# Shaping an antibody to the helical face of a RelE family toxin

A lysine on one of the toxin's helices meets both chains of this antibody Fv at once. In the starting model it forms a salt bridge with VH and hydrogen bonds with VL, while the VH loops extend over neighbouring acidic and hydrophobic residues. The target is a type II toxin-antitoxin system RelE family toxin from Nocardiaceae. All structures and binding effects here are computed predictions, not measurements.

Target sequence: MTPNRYSVTFTSSAKRDLKKIAKHDRKLATDLLDFAENLGGNPRPHGCTKLTDREGYRVRFGDFRILYLVLDKEVEVHVFRVGDRKEVY

Starting antibody: VH: EVKLEESGGGLVQPGGSMKLSCAASGFPFSQHRMNWVRQSPEKGLEWVAEILPKLLGSAIYYAESVKERFTILRDDSKSSVYLQMNSLRAEDTGIYYCSRKAVVLSGGGYLFMGVWGAGTTVTVSS VL: DIQMTQSPTSLSASVGETVTITCRTSENINNKLTWYQQKQGKSPQVLVYNANNLADGVPSRFSGSGSGTQYSLKINSLQPEDFGTYYCQHYYGPLYTFGGGTKLEIK

This is the structural model for those sequences.
Amino acid sequence: MTPNRYSVTFTSSAKRDLKKIAKHDRKLATDLLDFAENLGGNPRPHGCTKLTDREGYRVRFGDFRILYLVLDKEVEVHVFRVGDRKEVY
Amino acid sequence: EVKLEESGGGLVQPGGSMKLSCAASGFPFSQHRMNWVRQSPEKGLEWVAEILPKLLGSAIYYAESVKERFTILRDDSKSSVYLQMNSLRAEDTGIYYCSRKAVVLSGGGYLFMGVWGAGTTVTVSS
Amino acid sequence: DIQMTQSPTSLSASVGETVTITCRTSENINNKLTWYQQKQGKSPQVLVYNANNLADGVPSRFSGSGSGTQYSLKINSLQPEDFGTYYCQHYYGPLYTFGGGTKLEIK
Repeated sequence: MTPNRYSVTFTSSAKRDLKKIAKHDRKLATDLLDFAENLGGNPRPHGCTKLTDREGYRVRFGDFRILYLVLDKEVEVHVFRVGDRKEVY
Repeated sequence: EVKLEESGGGLVQPGGSMKLSCAASGFPFSQHRMNWVRQSPEKGLEWVAEILPKLLGSAIYYAESVKERFTILRDDSKSSVYLQMNSLRAEDTGIYYCSRKAVVLSGGGYLFMGVWGAGTTVTVSS
Repeated sequence: DIQMTQSPTSLSASVGETVTITCRTSENINNKLTWYQQKQGKSPQVLVYNANNLADGVPSRFSGSGSGTQYSLKINSLQPEDFGTYYCQHYYGPLYTFGGGTKLEIK
């Protein structure tokens, strides 16, 4: 069976990141959540960057970055960090 | 396929009440914000309300013209969003759409109201 | 609330002409502006997002421009399917506002 969409999950760390952002800007946090969920339909979009110092990928949303793993055998995307580019360095 | 289907419109007298429904399918509804937008010949498109995902606190926003008269609600188990309208006025007459933001992944990501239902008509008239 | 002034309110043009629709805002919205097209009896469809990005499937004869408090939608070489109503909308801040609309009619 050919999968049509990867399952997107968020690690405990990524959930904490989103909740911290939401304390100051709930709509931005929701925008980041919406954007990350759509990685399930295209886990390696144009503009994604493979990380150099660790396994995974990075995509941009404005000044923010979403860091994630793509598990092709499991058909899963695991988001492990979300933050301002200064904070996810 | 992402779909939104509104229902519950009809004729209502001024001062009356009506509840609109929007059934969603084709996406993980509980993780998305949802909106109501209405349209009349006199005002064109007018945003009405937004409700954010439960994970992020389910914050709710209203246009000033409907604040304290309208209530937006969501039921994630039914993939549905609702608009309870009370104390209806003639100026509330219009077509009511539910909408969801679409996401552009390439180019750094952008969001806009890109998914709309076909709308349901509300007529407030004596 | 951020005020949106869209002009003109209506516009008549012939197939093949080029038209421009303008949206002005009461304060800087940092390009958080979307242009929608609505054909009679249909729901709105996005044309341009973030002021100048063309949505997927939208013909290249459409373009958006502007910054700060003034934004424009340009339609080159009008086609019969371009007639309808156009709206700008900002999404800067917690509330959203639509412009009043521009009805584009065939001359």

Numbering runs sequentially along each chain. Antibody residues carry a VH or VL label, and all others belong to the toxin. Each variant is compared with the working design, the best one so far.

## 1. VH Gln31→Tyr and VH Gly108→Asn

The modelled interface improves with this pair. In CDR-H1, the glutamine rests against the toxin's Glu37, and the tyrosine keeps that contact while reaching Phe10, a natural partner for an aromatic ring. VH His32 also gains a hydrogen bond to Glu37. VH position 108, in CDR-H3, only grazes Arg60, Phe61 and Gly62 with either residue. The mutations cannot be credited separately, and both enter the working design.

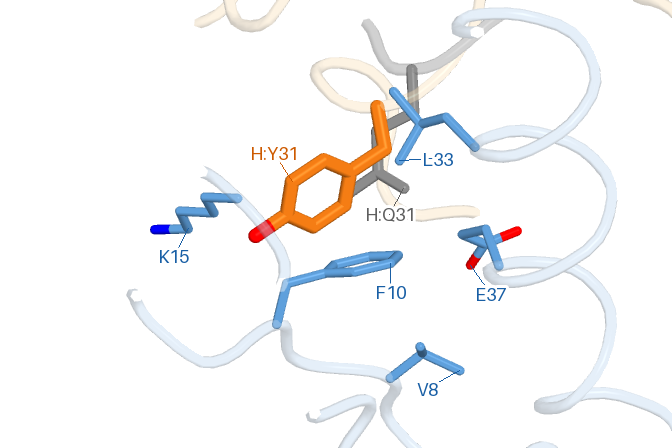
VH Gln31→Tyr near Phe10 and Glu37, with the old side chain gray, the new one orange and target residues blue. In every panel, a dashed line is a polar contact in that particular model; only those that persist from model to model count as bonds in the text.

## 2. VL Tyr96→Trp

The predicted effect is strongly negative. This CDR-L3 tyrosine hydrogen-bonds to Lys27, the lysine shared by both chains. Tryptophan finds no stable contact with the toxin, and the backbone hydrogen bond from VL Pro94 to Lys27 disappears too. The larger ring may disturb the lysine's surroundings, so tyrosine stays.

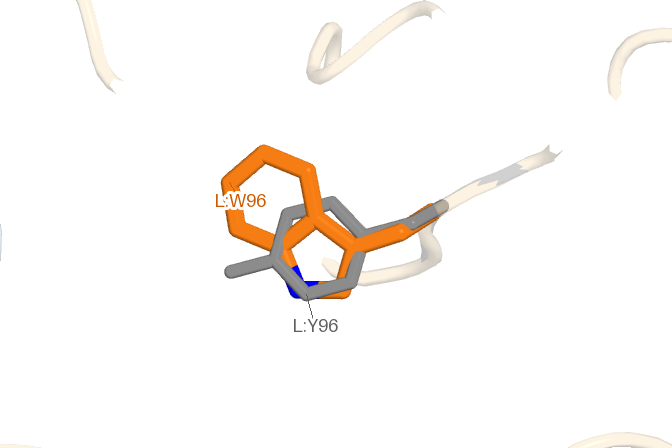
VL Tyr96→Trp, with the earlier antibody superimposed on the variant's pose.

## 3. VH Leu111→Phe

This variant comes out far ahead in the prediction. Both side chains lie against the toxin's Asp31, Asp34 and Phe61, but a flat aromatic ring plausibly fits better beside Phe61. Elsewhere, VH Asn108 gains a hydrogen bond to the Gly62 backbone and VH Arg33 is no longer close to the like-charged Lys27, although VH Val103 loses touch with Asp34. The phenylalanine is carried forward.

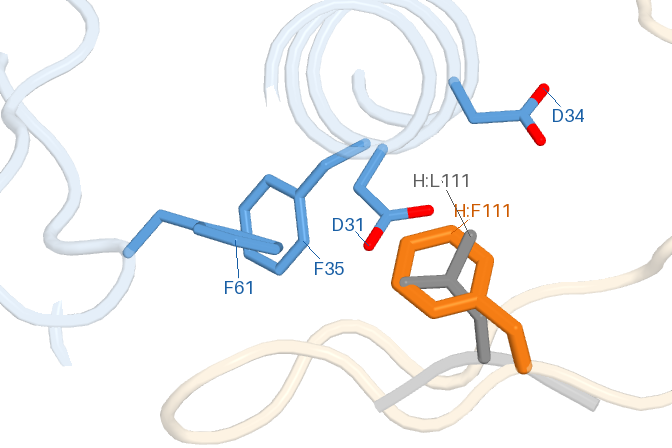
VH Leu111→Phe among Asp31, Asp34, Phe35 and Phe61.

## 4. VH Pro53→Leu

The modelled interface deteriorates sharply. The CDR-H2 proline sits against the toxin's Thr30 and Leu33, and with leucine the complex cannot be placed reliably. Proline's compact ring may both fit this spot and hold the loop in shape. It remains in the working design.

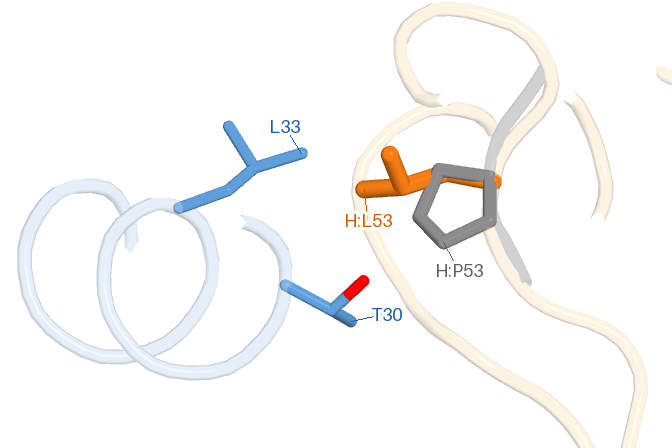
VH Pro53→Leu beside Thr30 and Leu33, overlaid on the earlier design's pose.

## 5. VH Leu105→Lys

Lysine falls far behind in the prediction and is dropped. The CDR-H3 leucine covers the toxin's Phe35, Asn38, Leu39 and Pro45, whereas the variant has no dependable pose. Burying a charge on this mostly nonpolar patch would probably cost hydration with no salt bridge in return.

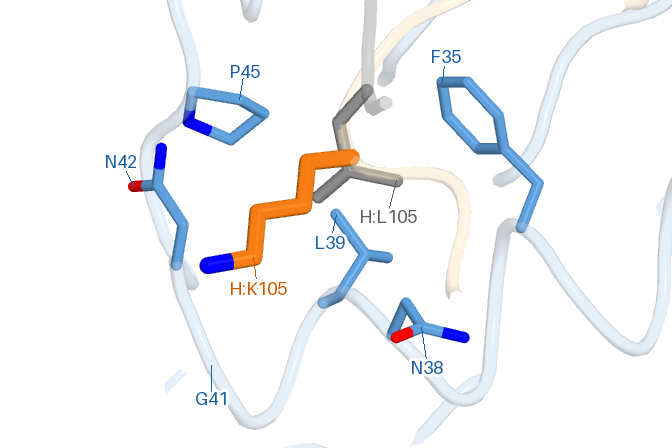
VH Leu105→Lys near Phe35, Asn38, Leu39 and Pro45, shown in the earlier design's pose.

## 6. VH Tyr31→Gly

The predicted effect is large and negative. Glycine gives up the tyrosine's packing on Phe10 and Glu37, and merely brushes the helix. VH Pro28 and VH His32 lose Glu37 as well, and the salt bridge between VH Glu50 and Lys27 breaks. A side chain here seems to help seat the wider interface, and tyrosine is retained.

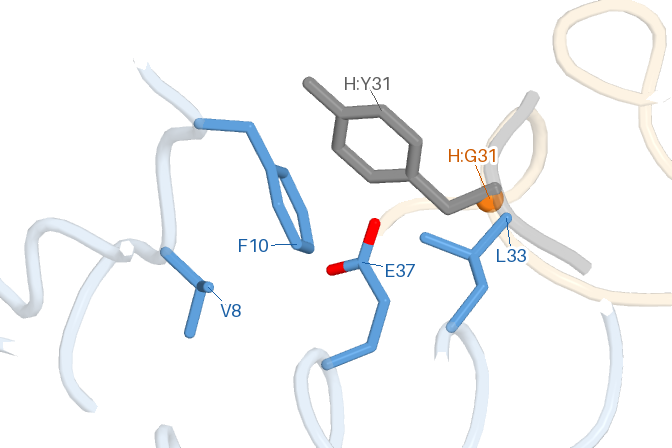
VH Tyr31→Gly facing Phe10, Leu33 and Glu37.

## 7. VL Tyr96→His

The prediction is essentially unchanged. Histidine only skims Lys27, where tyrosine makes a hydrogen bond, and VH Arg33 and VH Lys101 now lie near that like-charged lysine. The contacts do not explain the tie, but it suggests the hydrogen bond is dispensable and that tryptophan's trouble is more likely its bulk. The working design keeps tyrosine.

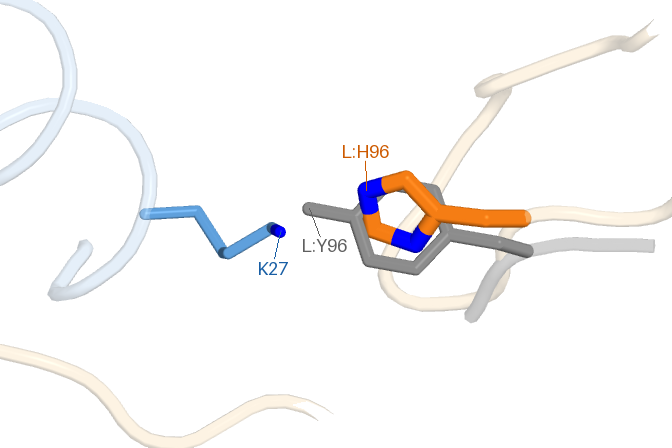
VL Tyr96→His next to Lys27.

## 8. VH Arg33→Gln and VL Tyr96→Glu

Together these make the modelled interface deteriorate badly. The CDR-H1 arginine packs against Thr30 and forms salt bridges with Asp31 and Asp34, while neutral glutamine hardly reaches Thr30. The glutamate does form a salt bridge with Lys27, and VH Lys101 pairs with Asp31, though it also nears Lys27. Meanwhile, VH Tyr61 and VL Pro94 lose Lys27, and VH Leu105 loses Leu39. The new charge pairs apparently fail to cover the losses, and neither mutation is kept.

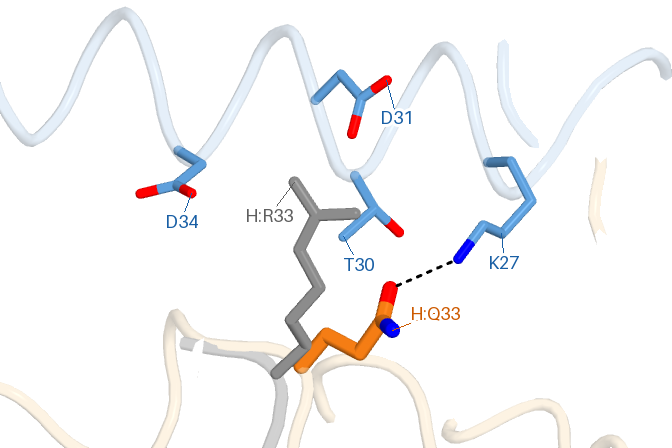
VH Arg33→Gln with Lys27, Thr30, Asp31 and Asp34.

## 9. VH Leu56→Tyr

Tyrosine comes out far behind in the prediction. This CDR-H2 leucine nestles among the toxin's Leu18, Ala22, Ala29, Thr30 and Leu33, and the variant yields no trustworthy pose. A long, rigid ring with a polar tip is probably too much for that hydrophobic hollow, so the mutation is discarded.

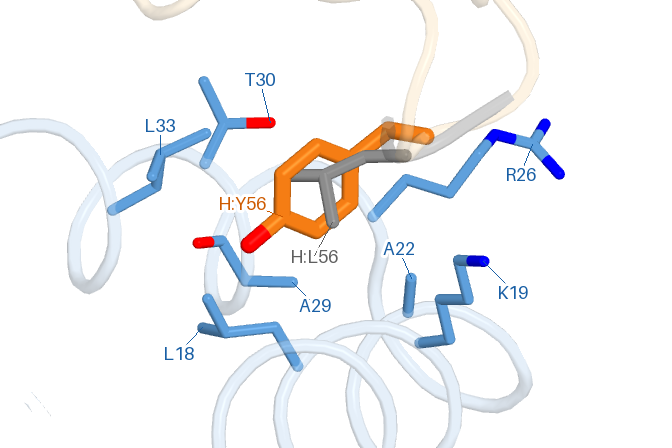
VH Leu56→Tyr among Leu18, Ala22, Ala29, Thr30 and Leu33, placed in the earlier design's pose.

## 10. VH Pro53→Leu and VH Phe111→Val

The predicted effect is heavily negative, and neither mutation advances. The pair replaces the proline on Thr30 and Leu33 and the ring on Asp31, Asp34 and Phe61, leaving the pose uncertain. Since VH Leu53 is already damaging alone, this says little about valine.

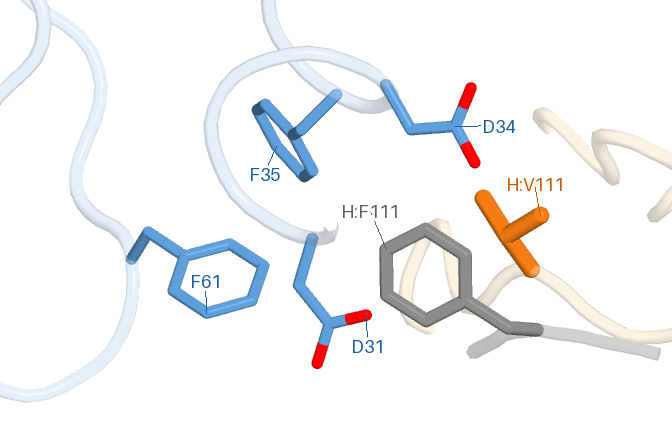
VH Phe111→Val near Asp31, Asp34 and Phe61, overlaid on the earlier design's pose.

## 11. VH Leu105→Glu and VH Phe111→Trp

The modelled interface deteriorates severely, and both are set aside. No reliable pose emerges to compare with the old contacts. Glutamate, like lysine, would put a charge against Phe35 and Leu39, and tryptophan might crowd the space beside Phe61. Either or both could be responsible.

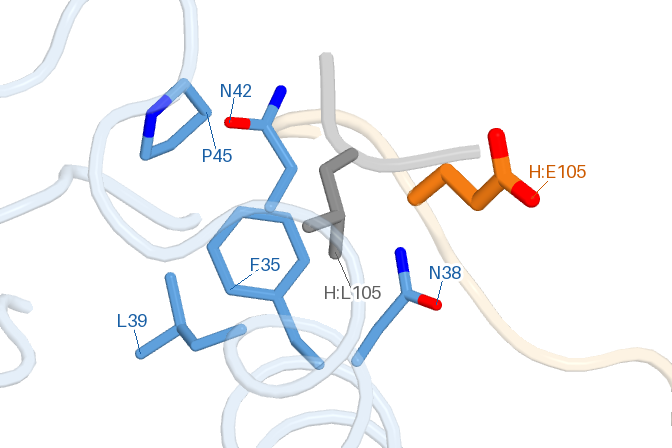
VH Leu105→Glu near Phe35, Asn38, Leu39 and Pro45.

## 12. VH Leu56→Ile and VH Leu105→Met

This pair comes out ahead in the prediction. Isoleucine keeps Ala22, Ala29 and Thr30, adds Arg26, and lets go of Leu18 and Leu33. Methionine holds Phe35, Asn38 and Leu39 but not Pro45. Both preserve nonpolar character at a similar size, so a subtly better fit is plausible, although the contacts do not show where the gain arises. Both join the working design.

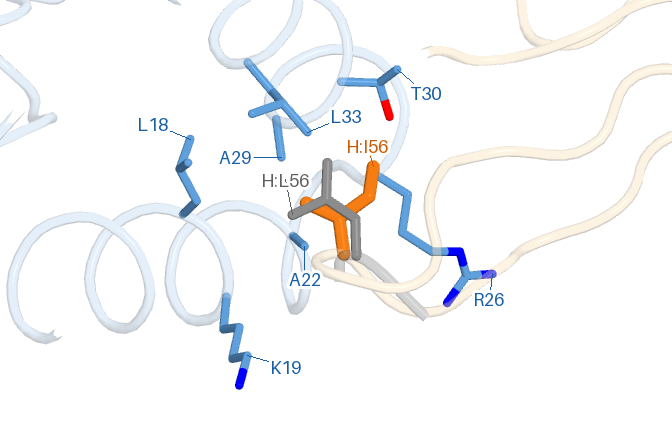
VH Leu56→Ile beside Ala22, Arg26, Ala29 and Thr30.

## 13. VH Arg33→Lys and VH Leu52→Met

The predicted effect is markedly negative. Lysine keeps Thr30 and the salt bridge to Asp31 but misses Asp34, perhaps because its small amino group spans less than arginine's guanidinium. In CDR-H2, methionine adds Thr30 to the leucine's contacts with Arg26 and Lys27. VH Val103 gains Phe35, while VL Tyr96 loses its hydrogen bond to Lys27. The blame cannot be divided, and the working design stands.

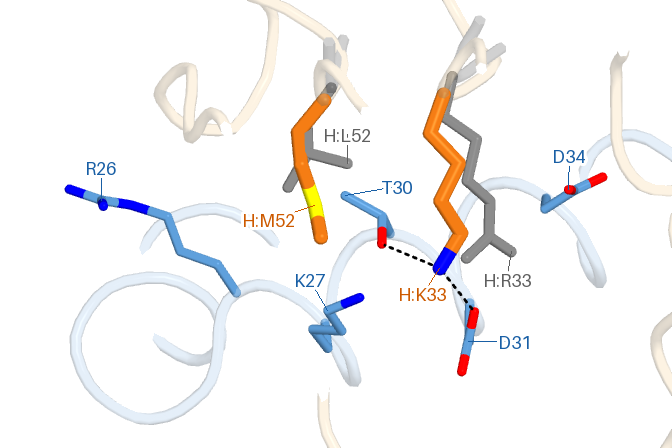
VH Arg33→Lys and VH Leu52→Met facing Arg26, Lys27, Thr30, Asp31 and Asp34.

## 14. VH Tyr31→Asn

The modelled interface holds about level. Asparagine gives up Phe10, stays against Leu33 and Glu37, and hydrogen-bonds to Glu37, while VH His32 switches from hydrogen bonding to packing there. Polar contact can apparently stand in for the ring, an option glycine lacks. With no clear gain, tyrosine stays.

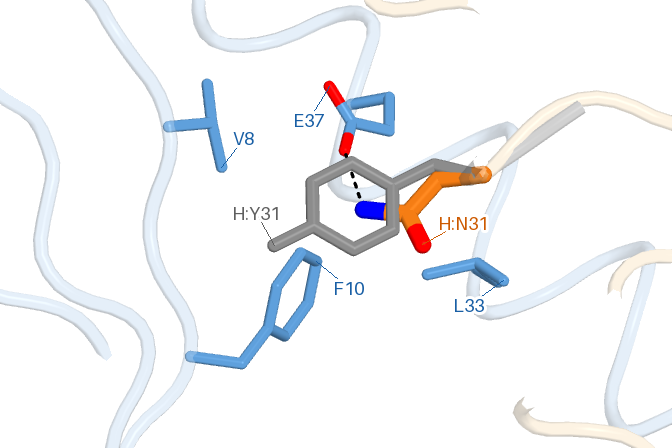
VH Tyr31→Asn near Phe10, Leu33 and Glu37.

## 15. VH Arg33→Asn and VH Leu52→Tyr

The variant lands far behind in the prediction, without a credible pose, and is not adopted. Short, neutral asparagine cannot reproduce the arginine's salt bridges to Asp31 and Asp34. Tyrosine may also be too bulky where leucine lies on Arg26 and Lys27, but neither mutation is tested alone.

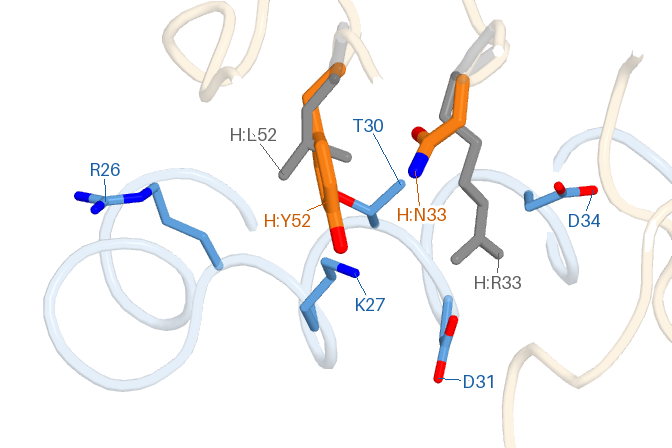
VH Arg33→Asn and VH Leu52→Tyr near Arg26, Lys27, Thr30, Asp31 and Asp34, shown in the earlier design's pose.

## What this target wants

The best design is variant 12, with a confidently modelled interface and a large predicted advantage over the start. It carries Gln31→Tyr, Leu56→Ile, Leu105→Met, Gly108→Asn and Leu111→Phe, all in VH.

Final antibody: VH: EVKLEESGGGLVQPGGSMKLSCAASGFPFSYHRMNWVRQSPEKGLEWVAEILPKLIGSAIYYAESVKERFTILRDDSKSSVYLQMNSLRAEDTGIYYCSRKAVVMSGNGYFFMGVWGAGTTVTVSS VL: DIQMTQSPTSLSASVGETVTITCRTSENINNKLTWYQQKQGKSPQVLVYNANNLADGVPSRFSGSGSGTQYSLKINSLQPEDFGTYYCQHYYGPLYTFGGGTKLEIK

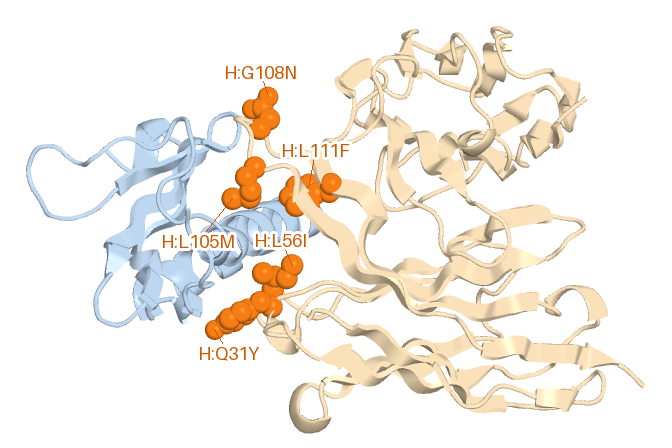
The final complex, with the target pale blue, the antibody pale orange and the mutated side chains as orange spheres.

The predictions favor medium-sized nonpolar side chains on two patches: VH Ile56 by the toxin's Ala22 and Ala29, and VH Met105 on Phe35 and Leu39. Phenylalanine at VH 111, beside Phe61, gives the clearest single gain, and proline is preferred to leucine at VH 53.

Among the polar contacts, they favor keeping VH Arg33 across Asp31 and Asp34, though every replacement comes with a second mutation. Lys27 is held by VH Glu50, VH Tyr61, the VL Pro94 backbone and VL Tyr96, where histidine does about as well. VH 31 needs a side chain that engages Glu37, with tyrosine and asparagine comparable.

The predictions argue against charge at VH 105, tyrosine at VH 56, tryptophan at VL 96 and glycine at VH 31.